# Shaping a minibinder for a BlaI/MecI/CopY regulator

An arginine projects from a helix on this target, its long, positively charged side chain surrounded by alanines, an isoleucine and other charged residues. The protein is a BlaI/MecI/CopY family transcriptional regulator from Verrucomicrobium, possibly just one domain of it. Every structure and outcome here was computed, not measured in an assay.

Target: MKRKLHELSRRERQIMELILVKGSASAAEVEAGIPDAPSYSAIRALLRILEEKGHLKHREEGGRYVYEPIEAPQTASRSALQQVVKTFFGGSLADAVAAFVDDKDGDLSSDELKRLEDIIKKAGKPGSEPRAS

Starting 92-residue minibinder: GFYYLNGKRVFANIIPDGGPDLYDILFKYDGKFYLFLLDEPFPEDYPSPAEYAKEVDENPEKYDVEKNELSRQDFVDILEALGEDPEEVLNQ

Folding the sequences together gives this model.
Amino acid sequence: MKRKLHELSRRERQIMELILVKGSASAAEVEAGIPDAPSYSAIRALLRILEEKGHLKHREEGGRYVYEPIEAPQTASRSALQQVVKTFFGGSLADAVAAFVDDKDGDLSSDELKRLEDIIKKAGKPGSEPRAS
Amino acid sequence: GFYYLNGKRVFANIIPDGGPDLYDILFKYDGKFYLFLLDEPFPEDYPSPAEYAKEVDENPEKYDVEKNELSRQDFVDILEALGEDPEEVLNQ
Repeated sequence: MKRKLHELSRRERQIMELILVKGSASAAEVEAGIPDAPSYSAIRALLRILEEKGHLKHREEGGRYVYEPIEAPQTASRSALQQVVKTFFGGSLADAVAAFVDDKDGDLSSDELKRLEDIIKKAGKPGSEPRAS
Repeated sequence: GFYYLNGKRVFANIIPDGGPDLYDILFKYDGKFYLFLLDEPFPEDYPSPAEYAKEVDENPEKYDVEKNELSRQDFVDILEALGEDPEEVLNQ
């Protein structure tokens, strides 16, 4: 089920192909560039969905959003981290973090543990997650 | 998801954050299709999709319902992007 959430619909593919050819596009440029285009509001929603799926990122130019493809190096870095966690820490991010904070010092302090607790609390809030939503 | 409001079937879904400041609510009610854009970050205690649908139904001027109507095809395009089955949503 989750693997199919990353498959692109027909309209999403049209938008991605346009943006890949142009290098970047605003919603207005997407509307102008697709035959029989969806409405402007629908295009904005589709661009957000593509961004949420990790295919696009945006920047602001002149008071409007301009979308561009997410580059492969960023995806490779995430995959590499996930592979390290899987291979050496049995898929446990907590074990990987524990190993990192224990490295070189030998003495884990209660301050380090509290910092990890605070980070986890912060990441658990809706709408404050770094890359989710 | 699907809900009932005043004996009528409602479909509502919140489109995930495409950015920190904007949220969209995809909404089917009473045979019409809508996409509502919020100009502010989605509040943490914002009502469920069903409660939001009720709020919109009771306050159409506040939510500018007439300007937010989608065509059937635009609604389908967004549903497919969200991974929903348009036949299930439209045939209810």

Each variant changed only the binder and was compared with the working design, the best one so far.

## 1. Glu44→Gln + Ile78→Met

The model's output for this pair was greatly impaired binding. Binder loop position 44 made no lasting contact either way. In the binder's second helix, Met78 kept isoleucine's contacts with target Ala42 and Ala45 and added Leu46. A flexible side chain may suit this shallow patch less well, but the contacts alone did not explain the drop.

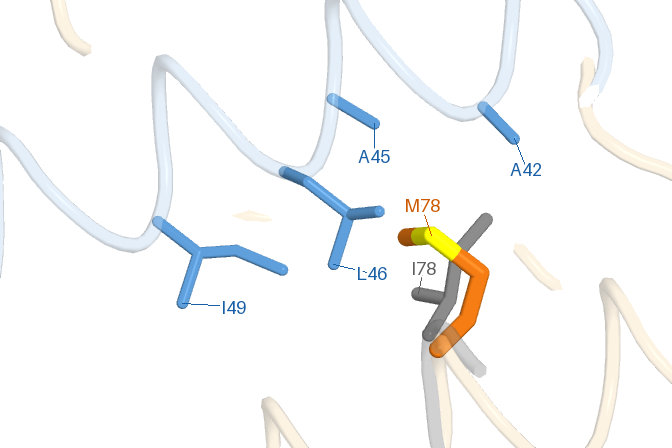
Ile78→Met near target Ala42, Ala45 and Leu46, with the old side chain gray, the new one orange and target residues blue. In every panel, a dashed line is a polar contact in that particular model; the description keeps to bonds found in a majority of the models.

## 2. Asp17→Met + Leu70→Phe + Asp74→Ser

These changes were predicted to make the binder far less potent. In the loops, Met17 reached target Arg48 and Phe70 met Ala42. On the second helix, however, Asp74 had rested against target Pro38 and Ala42 and hydrogen-bonded to Ser39's side chain and backbone. Serine kept only the backbone bond, perhaps being too short for the rest.

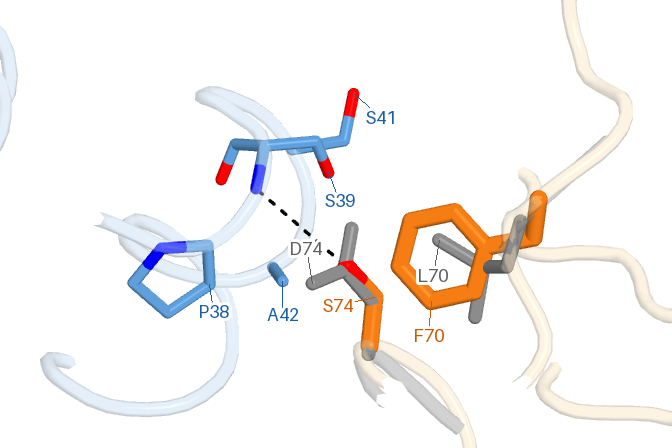
Asp74→Ser and Leu70→Phe near target Pro38, Ser39 and Ala42.

## 3. Leu22→Tyr + Leu70→Met + Ala81→Ile

Here's the deal with this variant: its modelled binding was far worse, with no reliable placement on the target. The loop leucines had only grazed the target. Ala81, in the second helix, had nestled against target Glu12 and Ile49, its backbone hydrogen-bonded to Lys53. Isoleucine may have crowded that spot.

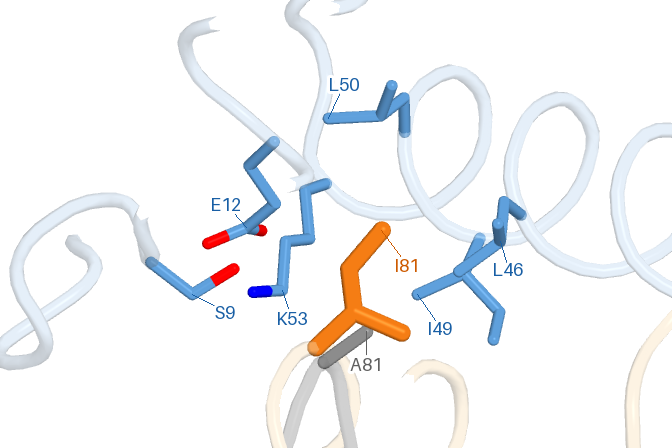
Ala81→Ile near target Glu12, Ile49 and Lys53.

## 4. Leu35→Lys + Asp77→Ile + Leu82→Met

With these changes, predicted binding appeared greatly diminished, and no trustworthy complex emerged. Lysine put a charge where the binder's fourth strand had covered target Ser41 and Ala45. Isoleucine could not replace Asp77's salt bridge to target Arg11, and methionine altered the side chain lying against target Ile49. Any of these could have hurt.

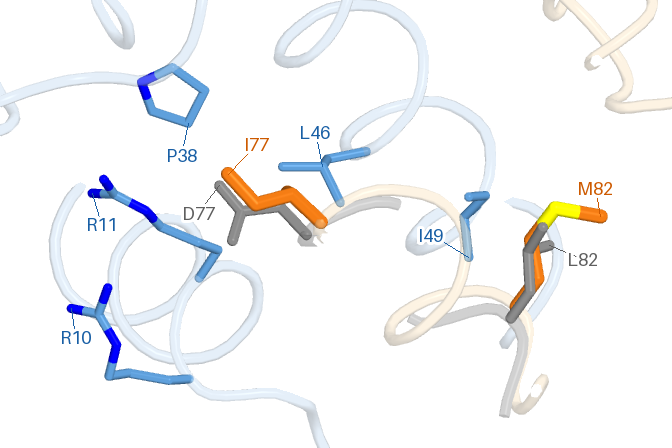
Asp77→Ile and Leu82→Met near target Arg11, Leu46 and Ile49.

## 5. Asp74→Ser + Asp77→Asn + Glu80→Asp

The model returned much weaker binding and could not settle on a pose. Binder Glu80 had only brushed target Ser9, so the likelier cost was neutralizing the aspartates that held target Ser39 and Arg11.

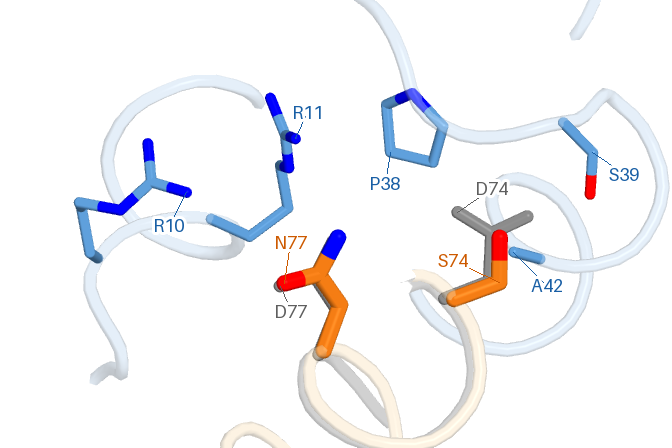
Asp74→Ser and Asp77→Asn, laid onto the earlier pose, near target Arg11 and Ser39.

## 6. Gly19→Glu + Asp77→Val + Ala81→Leu

This trio left the binder far less potent in the prediction, again without a dependable pose. Binder Gly19 had been a loop residue with no regular partner. Valine removed the charge facing target Arg11, and leucine added bulk beside Glu12 and Ile49, both plausible liabilities.

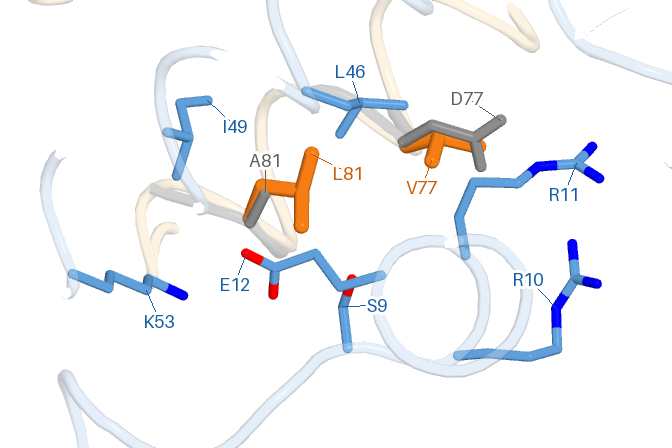
Ala81→Leu and Asp77→Val, laid onto the earlier pose, near target Arg11, Glu12 and Ile49.

## 7. Phe27→Arg + Ala81→Ser

The story here was worse predicted binding. Position 27, in the binder's third strand, stayed out of contact. Ser81 kept alanine's interactions and added a hydrogen bond to target Glu12. The pose shifted, bringing binder Glu66 to target Arg44 and Asn68 to Ser41, but parting binder Ile15 from target Ile49. New polar contacts may not have repaid that lost hydrophobic packing.

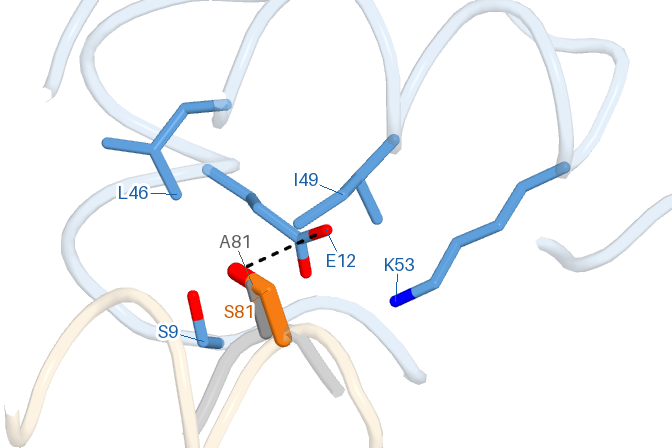
Ala81→Ser near target Glu12, Ile49 and Lys53.

## 8. Asp74→Leu + Glu80→Leu + Ala81→Trp

With these three in place, computed binding fell sharply. The binder sat differently: Leu74 met target Leu46 instead of Ser39, Leu80 found no stable partner, and Trp81 lay against target Arg48, Ile49 and Glu52. Leucine's side chain cannot hydrogen-bond, and tryptophan probably did not fit alanine's niche.

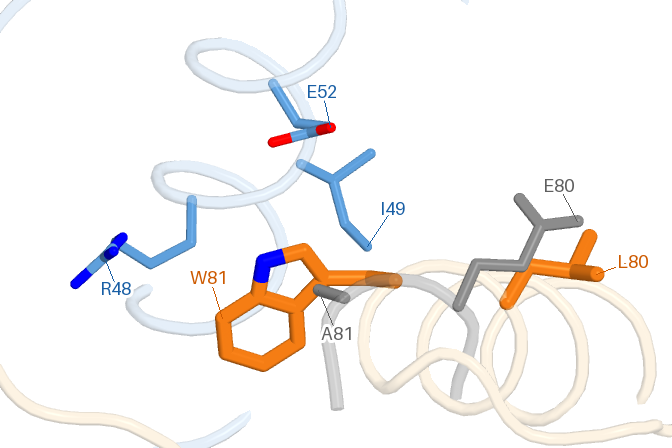
Ala81→Trp and Glu80→Leu near target Arg48, Ile49 and Glu52, with the old binder laid onto the new pose.

## 9. Tyr4→Glu + Phe33→Pro

The model's output for this pair was improved binding. Neither position, in the binder's first and fourth strands, held a contact before or after. Elsewhere, binder Leu37 settled against target Arg44 and Asn68 against Ser41, suggesting an indirect adjustment of the sheet. This became the working design.

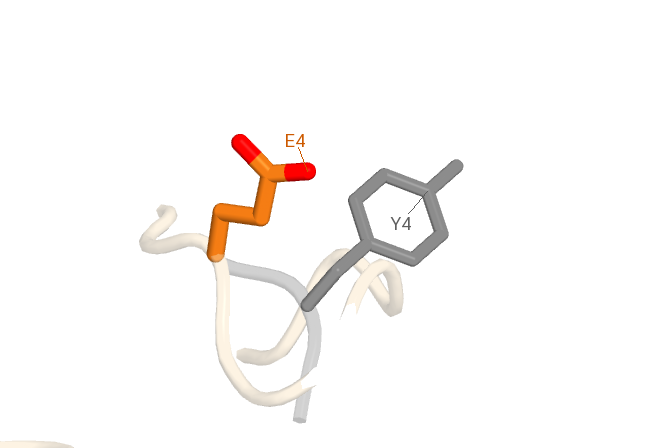
Tyr4→Glu, with the old binder laid onto the new pose and no target residue close enough to draw.

## 10. Leu22→Gly + Leu37→Phe

These changes were predicted to make the binder more potent. Loop residue Leu22 had drifted out of contact, and glycine just skimmed target Arg48. On the fourth strand, Phe37 extended leucine's packing from target Arg44 to Arg48 as well, plausibly because flat rings pair well with arginine. Binder Glu66 also gained a salt bridge to target Arg44. Both changes were carried forward.

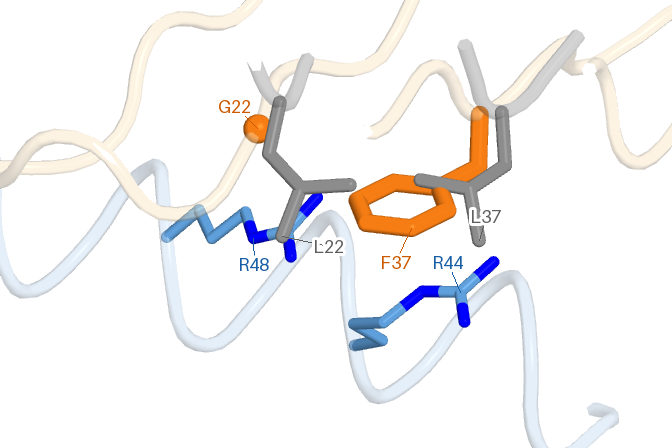
Leu37→Phe and Leu22→Gly near target Arg44 and Arg48.

## 11. Asp21→Glu + Asp77→Ser

The upshot for this variant was weaker modelled binding. The longer loop residue Glu21 traded a hydrogen bond with target Tyr65 for a salt bridge with Arg48, while binder Phe37 lost touch with Arg48. Ser77 still touched target Arg11 but had no charge to pair with it. The losses apparently outweighed the gain.

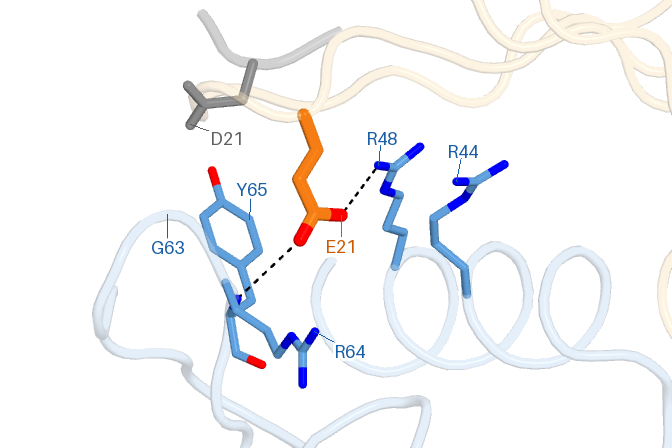
Asp21→Glu near target Arg48 and Tyr65, with the old binder laid onto the new pose.

## 12. Asn13→Gln + Asp74→Asn + Gly83→Ala

In the presence of these changes, predicted binding appeared diminished. Binder positions 13 and 83, in a strand and a loop, stayed off the interface, and Asn74 kept all of aspartate's contacts. The contacts offered no explanation, though a charged side chain may hydrogen-bond to target Ser39 more strongly.

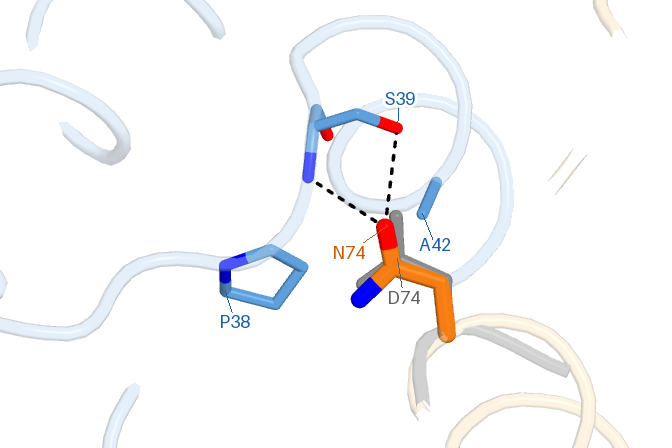
Asp74→Asn near target Pro38, Ser39 and Ala42.

## 13. Leu70→Ala + Ile78→Phe

The model reported severely impaired binding, with no convincing pose. Binder Leu70 had lightly touched target Ser41 and Ala42, while Ile78 had fitted against Ala42 and Leu46. As with methionine earlier, a different shape at 78 may have spoiled the fit, although trimming Leu70 could also have mattered.

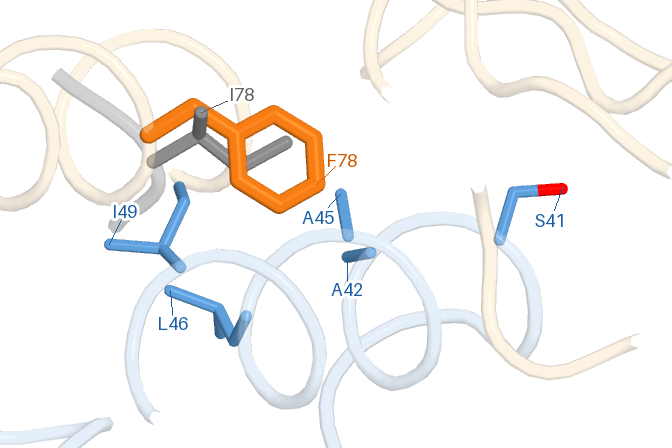
Ile78→Phe near target Ala42, Ala45 and Leu46.

## 14. Glu66→Ala + Ala81→Lys

This pair was computed to make the binder far less potent, and its placement became uncertain. Alanine removed the fifth strand's salt bridge to target Arg44. Lysine could in principle pair with target Glu12, but was probably too large for alanine's place.

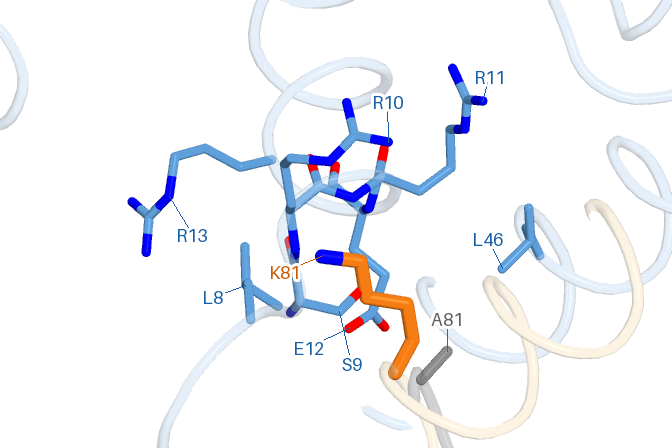
Ala81→Lys, laid onto the earlier pose, near target Arg11, Glu12 and Leu46.

## 15. Ile15→Gln + Glu66→Ala + Asn68→Gln

Here the prediction was worse binding. Gln15, on the second strand, still touched target Ile49, but offered that greasy residue a polar partner. Gln68 replaced packing against target Ser41 with a hydrogen bond, which seemingly did not offset this mismatch and Ala66's missing salt bridge to target Arg44.

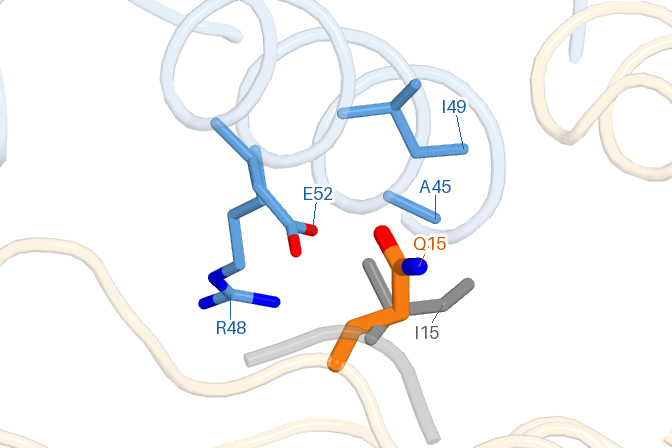
Ile15→Gln near target Arg48, Ile49 and Glu52.

## 16. Asn6→Asp + Pro16→Asp + Gly22→Asp

With these loop changes, predicted binding appeared enhanced. Asp22 formed a salt bridge and a backbone hydrogen bond with target Arg48, and both hydrogen-bonded to and leaned on Tyr65. Asp16 loosened proline's contact with target Glu52, and position 6 remained out of contact.

Binder Ile15 gained packing against target Arg48 as Phe37 lost it, while binder Asp17 and Asp21 came near the like-charged target Glu51 and Glu60. Asp22 was the likeliest source of the gain, though it was never tested alone. All three changes joined the working design.

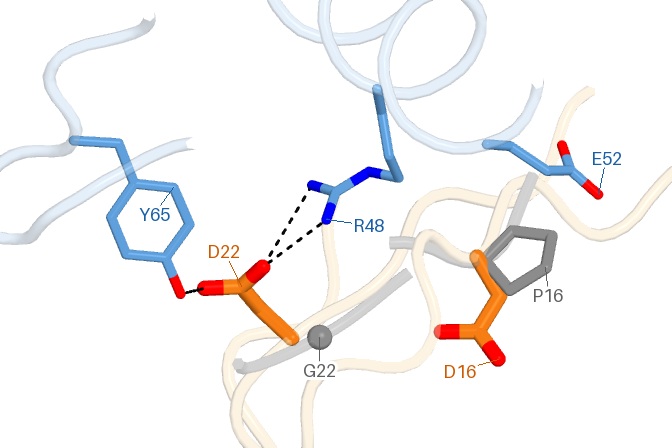
Gly22→Asp and Pro16→Asp near target Arg48, Glu52 and Tyr65.

## 17. Glu66→Asp + Leu70→Glu

The model's output for this pair was greatly impaired binding. Asp66 kept the charge but lost target Arg44, probably for lack of reach. Glu70 gained hydrogen bonds to target Ser39 and Ser41, yet binder Asp22 lost its hydrogen bonds to target Arg48 and Tyr65.

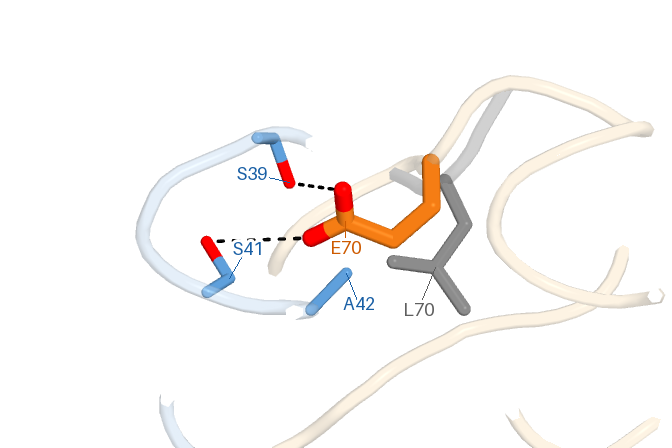
Leu70→Glu near target Ser39, Ser41 and Ala42.

## What this target wants

Variant 16 was the best overall, with a confidently modelled interface and far better predicted binding than the start. It carried Tyr4→Glu + Asn6→Asp + Pro16→Asp + Leu22→Asp + Phe33→Pro + Leu37→Phe.

Final design: GFYELDGKRVFANIIDDGGPDDYDILFKYDGKPYLFFLDEPFPEDYPSPAEYAKEVDENPEKYDVEKNELSRQDFVDILEALGEDPEEVLNQ

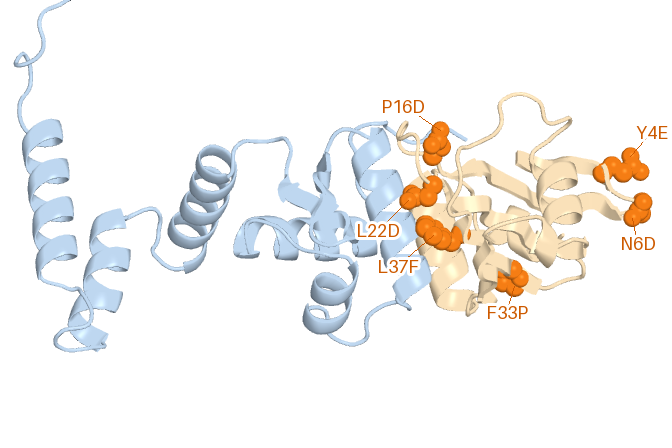
The final complex, with the target pale blue, the binder pale orange and side chains that differ from the start as orange spheres.

The predictions favor acidic partners for the target's arginines: binder Asp17, Asp22 and Asp24 around Arg48, Glu66 reaching Arg44, and Asp77 facing Arg11. They also favor binder Asp74 hydrogen-bonding to target Ser39.

Between these anchors, the models prefer well-fitted hydrophobic side chains: binder Ile15 and Leu82 on target Ile49, Leu35 on Ala45, Ile78 on Ala42 and Leu46, and Phe37 on Arg44.

They argue against enlarging binder Ala81, replacing Leu70 or Ile78, neutralizing Asp74 or Asp77, and shortening Glu66. Because the changes came in groups, these are patterns rather than isolated effects, but new contacts often failed to compensate for disturbing established ones.